A methionine sits on a strand of this target, a DUF4279 domain-containing protein, amid small side chains that leave room for a partner to lean in. Arginines ring the site. The binder is a helical minibinder of 86 residues that meets this surface mainly with its second and third helices.

Target sequence: MSDVYELTIAVDLRDEISDAELAELSWHLGIGPRPDRLTIVTAFPVVVLDDSDMPVIEDDPRPLLAGRGAAWRVGGVLCSALASRADLPRKGWSLMSRQEMHPDDFDEVGELLRWLAARAHATHVREDGAVGVGFLRFHEAEIPEALRVESGQVRWPA

Starting binder: SKLIEELEEIIEAANKRGDEVVQNFAEVALERAKENAKREDKEAKKDEKEDIKDVIETLLLFSKSYPESKELFDEAIEALEKALAQ

Predicted structure:
């Protein structure tokens, strides 16, 4: 059995996101097309074989939060939503996503989490300076653990 | 806390009616409320009404993305608005 995790992202973002960044985020959430240029997560390395059966590294961009429907192992359904806060006092965007995450995705999801944390509204900043961006639960565990970003590093739960 | 109790009731209602979308959103809100309740500083303890307001805003915003769940989103929001008014 492969290790599988429930990834939950819940973050309010400040109103300082460019149209290009919003389009790229929307692609990750499965609610918009892939933009011509990626700036949030810029590398998706995969090992493939070339014509001579030699291993090489290629780039294989994929949306990271686009899962929908019944989960395979973590129960419930997968979903993502991005909503404008333009009509609210605290401007910006609200993001929620529930996804199944495989360990192969940790590096790319980590880049996305760091990007989100850098743009998170101050209400997500804890007294120690860490930014709470969601929760992570191993599929066999009952209790999710908080996901935090501190000093540009994701603090993956132990 | 009043927020945790209301969220647990919302989750139970969503589960009983098979609304996994509302269940997801309420479970996320519940985990965040539990995390906030563990904080020891005075500002965290003073902010339960702000936490209720934040959950209401979040449910209202995301209900627009899931019109098939509108009825249960509306019920959840109403319950939380009553809790806020008390």
């Amino acid at each position: 059995m492969s290790d599988v995790y429930e990834l939950t992202i819940a973050v309010d973002l400040r109103d300082e996101i460019s149209d290009a960044e919003l389009a790229e985020l929307s692609w990750h959430l499965g609610i918009g097309p892939r933009p011509d240029r990626l700036t949030i997560v810029t590398a998706f390395p995969v090992v493939v074989l070339d014509d001579s059966d030699m291993p090489v590294i290629e780039d294989d961009p994929r949306p990271l939060l686009a899962g929908r429907g019944a989960a395979w192992r973590v129960g419930g359904v997968l979903c993502s939503a991005l909503a404008s806060r333009a009509d609210l006092p605290r401007k910006g965007w609200s993001l929620m996503s529930r996804q199944e995450m495989h360990p192969d995705d940790f590096d790319e999801v980590g880049e996305l989490l760091r990007w989100l944390a850098a743009r998170a509204h101050a209400t997500h900043v804890r007294e120690d300076g860490a930014v709470g961006v969601g929760f992570l639960r191993f599929h066999e565990a009952e209790i999710p653990e908080a996901l935090r970003v501190e000093s540009g590093q994701v603090r993956w739960p132990a | 806390s009043k927020l945790i109790e209301e969220l647990e009731e919302i989750i139970e209602a969503a589960n009983k009616r098979g609304d996994e979308v509302v269940q997801n959103f309420a479970e996320v809100a519940l985990e965040r409320a539990k995390e906030n309740a563990k904080r020891e500083d005075k500002e965290a303890k003073k902010d339960e009404k702000e936490d209720i307001k934040d959950v209401i805003e979040t449910l209202l915003l995301f209900s627009k993305s899931y019109p098939e769940s509108k009825e249960l989103f509306d019920e959840a929001i109403e319950a939380l608005e009553k809790a806020l008014a008390q």

Nothing here is measured: the structures are modelled, and every effect on binding is a computational judgement of the modelled interface. Each design makes one substitution in the current lead, initially the starting binder, and is compared with it.

Q: What happens when the binder's Ala83 changes to Glu?

A: Predicted affinity is about the same. This position in the fourth helix has no lasting contact with the target as either residue, so the new charge has no partner there. The starting binder remains the lead.

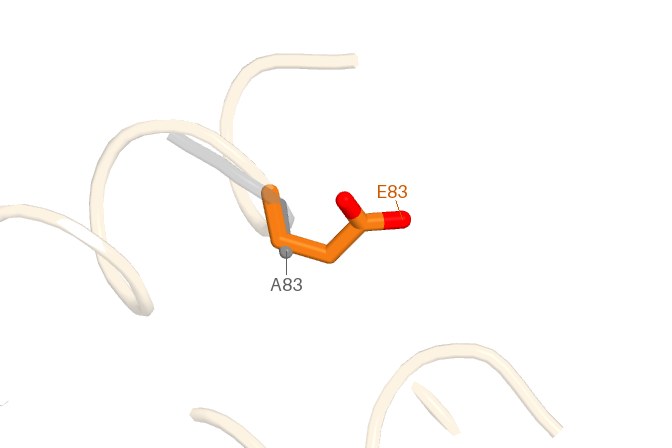
Ala83 to Glu, with the old side chain gray and the new one orange; target residues, blue in these close-ups, are too distant to appear. Only one of the repeated predictions is pictured each time, with dashes for its possible hydrogen bonds; only those that persist from model to model count as bonds in the text.

Q: What about Phe62 to Leu, in the third helix?

A: The design is predicted to bind more weakly. The binder's Phe62 spreads across the target's Ala81, Leu82, Ala83, Ser94, Leu95 and Met96, while Leu reaches only Ala81 and Met96. Contacts gained elsewhere do not compensate, suggesting that this patch needs a broad side chain. Phe stays.

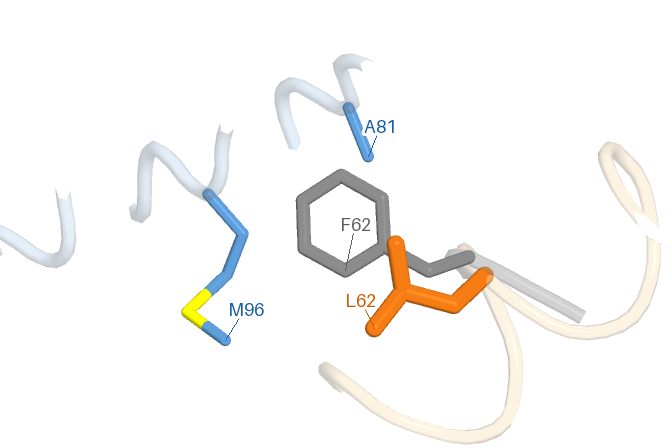
Phe62 to Leu beside the target's Ala81 and Met96, with the old binder overlaid on the new pose.

Q: How does Asn24 to Thr, in the second helix, fare?

A: It is expected to enhance affinity greatly. Thr keeps Asn's hydrogen bond to the backbone of the target's Val77 and its contact with Arg98, and also touches Cys79. Its hydroxyl and methyl group plausibly suit a spot that is part polar and part greasy. The binder's Glu27 and Glu31 also gain salt bridges to Arg98. This design becomes the current lead.

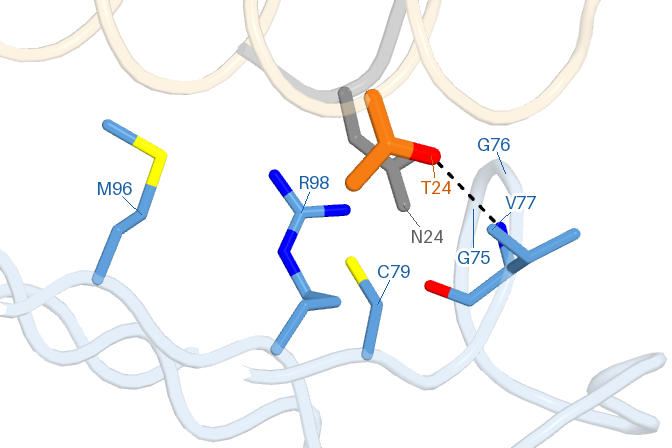
Asn24 to Thr among the target's Val77, Cys79, Met96 and Arg98.

Q: With Thr24 in place, what does Phe62 to Leu do?

A: Predicted affinity is much lower. Of the target patch beneath the ring, Leu now touches only Met96. In both settings the smaller side chain covers less of the surface, which probably accounts for the loss. Phe62 is retained.

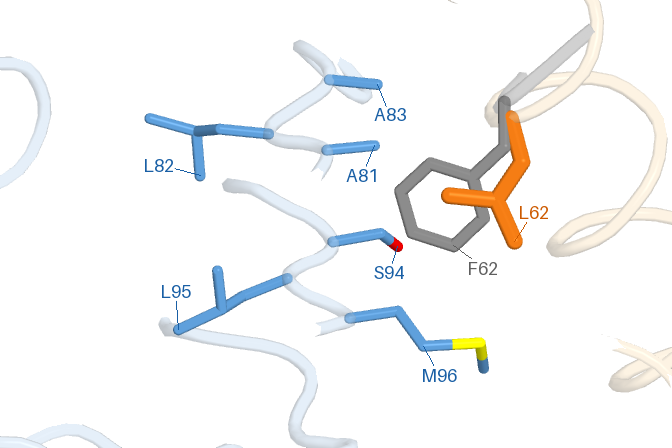
Phe62 to Leu over the target's Ala81 to Ala83 and Ser94 to Met96.

Q: And next door, Leu61 to Gln?

A: This design is predicted to bind far more weakly. The binder's Leu61 rests against the target's Ala83 and Leu88, and Gln keeps only Leu88. A polar amide is likely a poor match for these hydrocarbon side chains. The lead is unchanged.

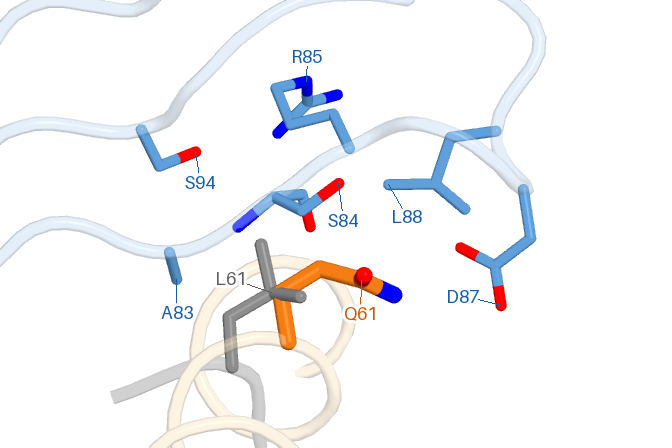
Leu61 to Gln near the target's Ala83 and Leu88.

Q: What does Leu61 to Lys do?

A: It is expected to reduce affinity sharply. Lys reaches the target's Ala83, Ser84 and Leu88 and forms a salt bridge with Asp87, so contacts are not lacking. Taken with Gln, this suggests that a branched, nonpolar side chain matters more here than an added charge pair. Leu61 stays.

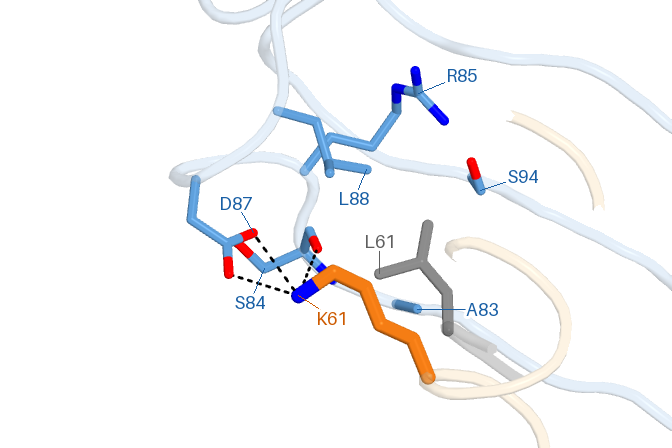
Leu61 to Lys with the target's Ala83, Ser84, Asp87 and Leu88.

Q: What comes of Thr24 to Ile?

A: Predicted affinity falls a long way. Ile still touches the target's Val77, Cys79 and Arg98, but has no hydroxyl, and the hydrogen bond to the Val77 backbone disappears. Since both side chains branch the same way, that bond is the likeliest difference. Thr24 is kept.

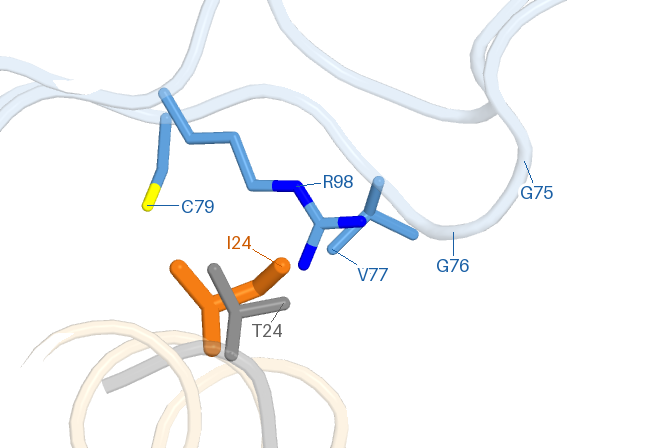
Thr24 to Ile beside the target's Val77, Cys79 and Arg98.

Q: How about Glu57 to Asp, in the third helix?

A: The design is predicted to bind more tightly. The shorter acid stays against the target's Leu88 but gives up its salt bridge to Arg85, so local contacts do not explain the gain. It may come from small shifts elsewhere: the binder's Arg32 pairs with the target's Asp12, and its Arg39 bonds to the backbone of Thr123. Asp57 joins Thr24 in the current lead.

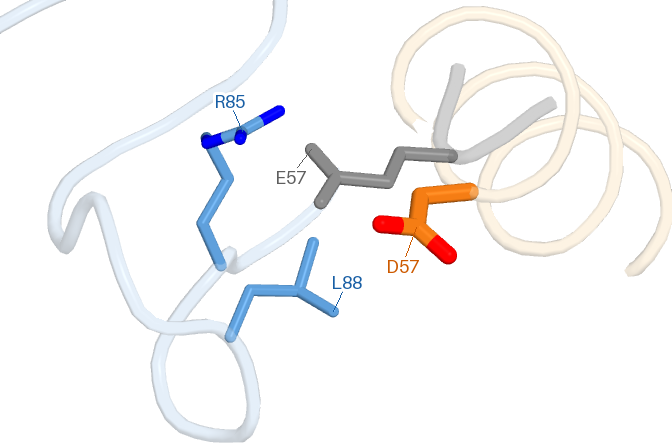
Glu57 to Asp near the target's Arg85 and Leu88.

Q: What is the effect of Asp54 to Gly?

A: Predicted affinity is far lower. Although close to the target's like-charged Asp12, the binder's Asp54 forms salt bridges with Arg85 and Arg90, and Gly makes no lasting contact. Losing those pairs is a likely cause, and Gly may also loosen the third helix. Asp54 stays.

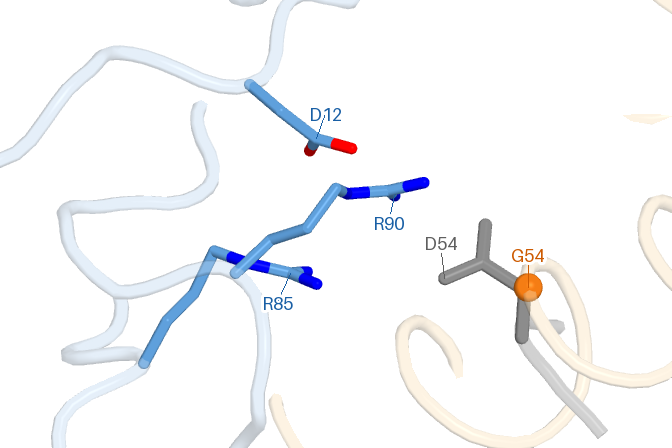
Asp54 to Gly with the target's Asp12, Arg85 and Arg90.

Q: What happens with Val21 to Tyr, in the second helix?

A: Affinity is expected to hold about level. Val only grazes the target's Val77, whereas Tyr lies against Val77 and Cys79. The binder's Thr24 loses its own contact with Cys79, so the ring may simply trade one contact for another. The substitution is not adopted.

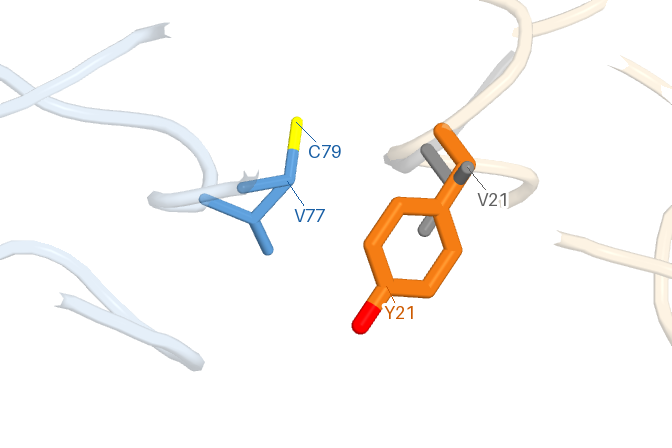
Val21 to Tyr beside the target's Val77 and Cys79.

Q: And Arg39 to Ala, in the loop after that helix?

A: Predicted binding hardly changes. Arg39 hydrogen-bonds to the backbone of the target's Thr123 and Val125, but also presses against the like-charged Arg126, which Ala merely brushes. Lost bonds and relieved repulsion may roughly cancel. The lead keeps Arg39.

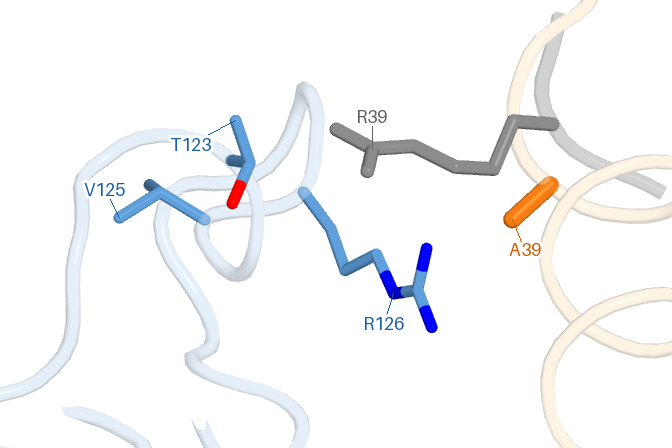
Arg39 to Ala near the target's Thr123, Val125 and Arg126.

Q: In the same loop, what does Asp41 to Lys do?

A: The design is predicted to bind much more weakly. Asp41 touches the target's Glu127, so a positive charge might seem a natural fit, yet Lys makes no lasting contact. The binder's Glu43 comes near Glu127 instead, and Arg39 loses its backbone bonds, hinting at a shifted loop. Asp41 is retained.

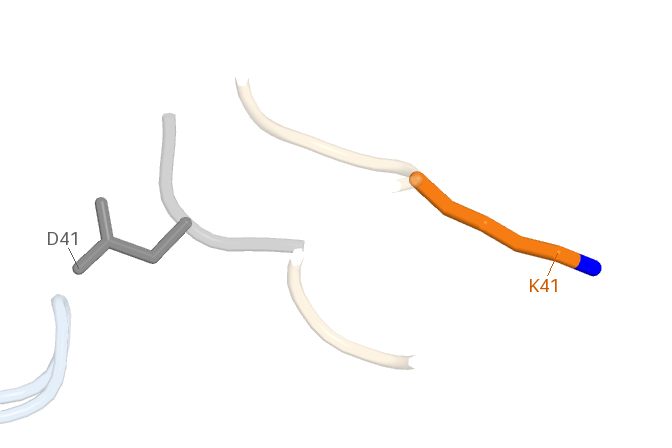
Asp41 to Lys, with the old binder overlaid on the new pose and no target residue near enough to draw.

Q: What about Thr58 to Arg, in the third helix?

A: This substitution is expected to enhance affinity. Thr scarcely reaches the target's Arg85 and Ser94, while the longer Arg forms a salt bridge with Asp12. The binder's Asp54 also ends up clear of Asp12, though it loses its pairing with Arg85. The better charge match at Asp12 seems to outweigh placing Arg58 near the target's Arg85 and Arg90. The current lead now carries Thr24, Asp57 and Arg58.

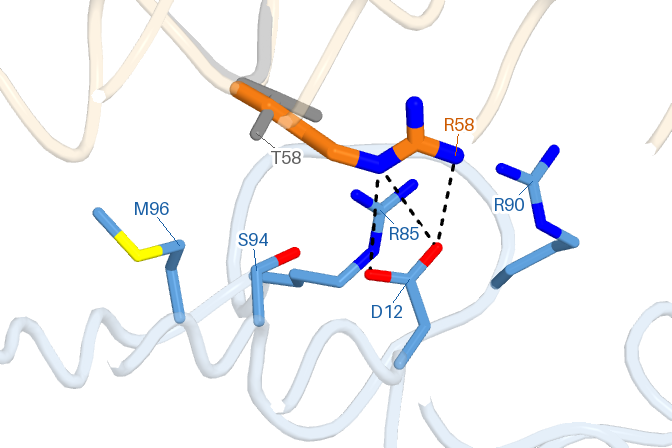
Thr58 to Arg among the target's Asp12, Arg85 and Arg90.

Q: How does Asp41 to Glu fare?

A: Predicted affinity drops steeply. Glu keeps the charge but loses contact with the target's Glu127, and the binder's Glu43 again moves near that residue. Farther off, Thr24 loses its hydrogen bond to the target's Val77. With longer side chains of either charge faring poorly, short Asp may help shape the loop, though the contacts cannot establish that. Asp41 stays.

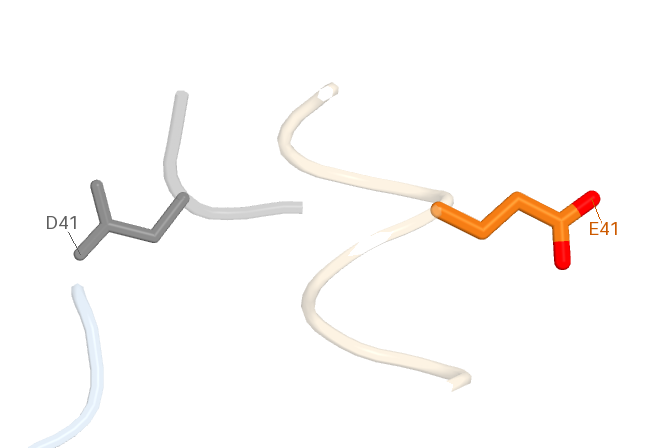
Asp41 to Glu, with the old binder overlaid on the new pose and no target residue within drawing range.

Q: What follows from Lys42 to Leu?

A: Predicted affinity is essentially unchanged. This loop Lys only skims the target's Glu127, and Leu has no lasting contact, so little seems to be at stake. The lead stands.

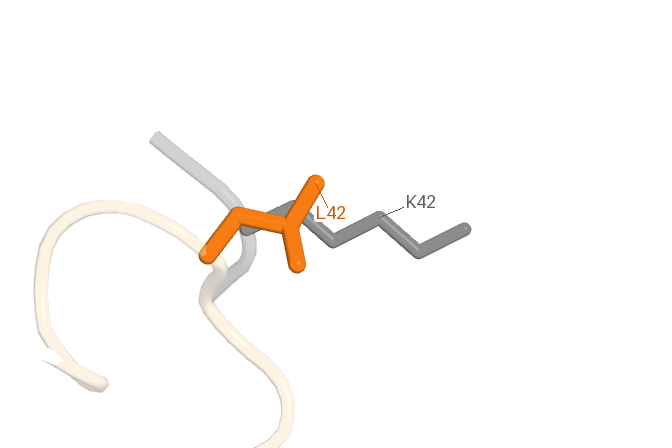
Lys42 to Leu, with no target residue close enough to show.

Q: What does Thr24 to Phe do?

A: The design is predicted to bind far more weakly. The ring touches the target's Thr8, Cys79, Met96, Ser97 and Arg98 but, like Ile, cannot make the hydrogen bond to Val77. The binder's Phe25, Glu27 and Val28 each lose a contact too, suggesting that the bulk displaces its neighbours. Thr24 remains.

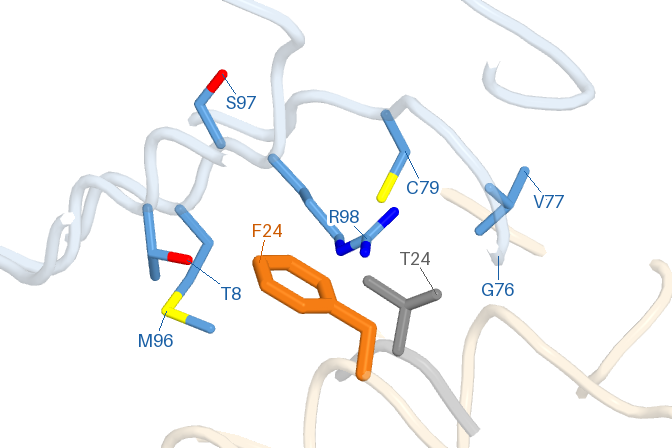
Thr24 to Phe among the target's Thr8, Val77, Cys79, Met96 and Arg98.

The best design overall combines Asn24 to Thr, Glu57 to Asp and Thr58 to Arg. Its interface is modelled with confidence, and its predicted affinity is far higher than the starting binder's.

Final binder: SKLIEELEEIIEAANKRGDEVVQTFAEVALERAKENAKREDKEAKKDEKEDIKDVIDRLLLFSKSYPESKELFDEAIEALEKALAQ

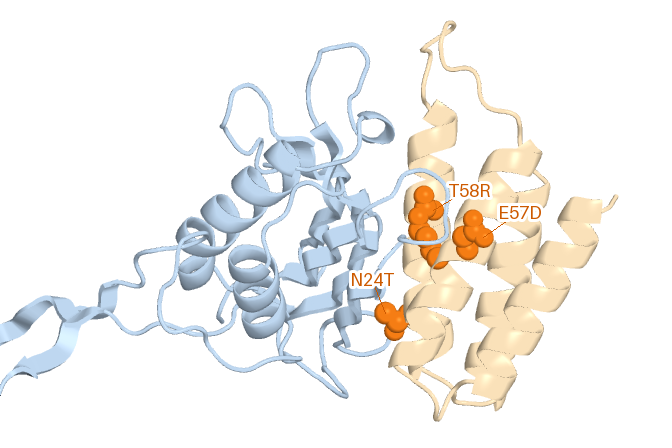
The final complex, with the target pale blue, the binder pale orange and the substituted side chains as orange spheres.

For this target, the predictions favor a nonpolar centre with well-placed polar groups around it. The binder's Phe62 covers the strands around the target's Met96, joined by Phe25 and Val28, whose roles rest on modelled contacts alone. Position 61 favors Leu against the target's Ala83 and Leu88. Position 24 favors Thr, compact enough to nestle by Cys79 while hydrogen-bonding to the Val77 backbone.

At the rim, the predictions favor Asp54 facing the target's Arg90, Arg58 reaching its Asp12, and short Asp side chains at binder positions 57 and 41. The substitutions tried at 21, 39, 42 and 83 make little predicted difference. They argue against shrinking Phe62, putting polar side chains at 61 or purely nonpolar ones at 24, removing the acid at 54, and lengthening Asp41.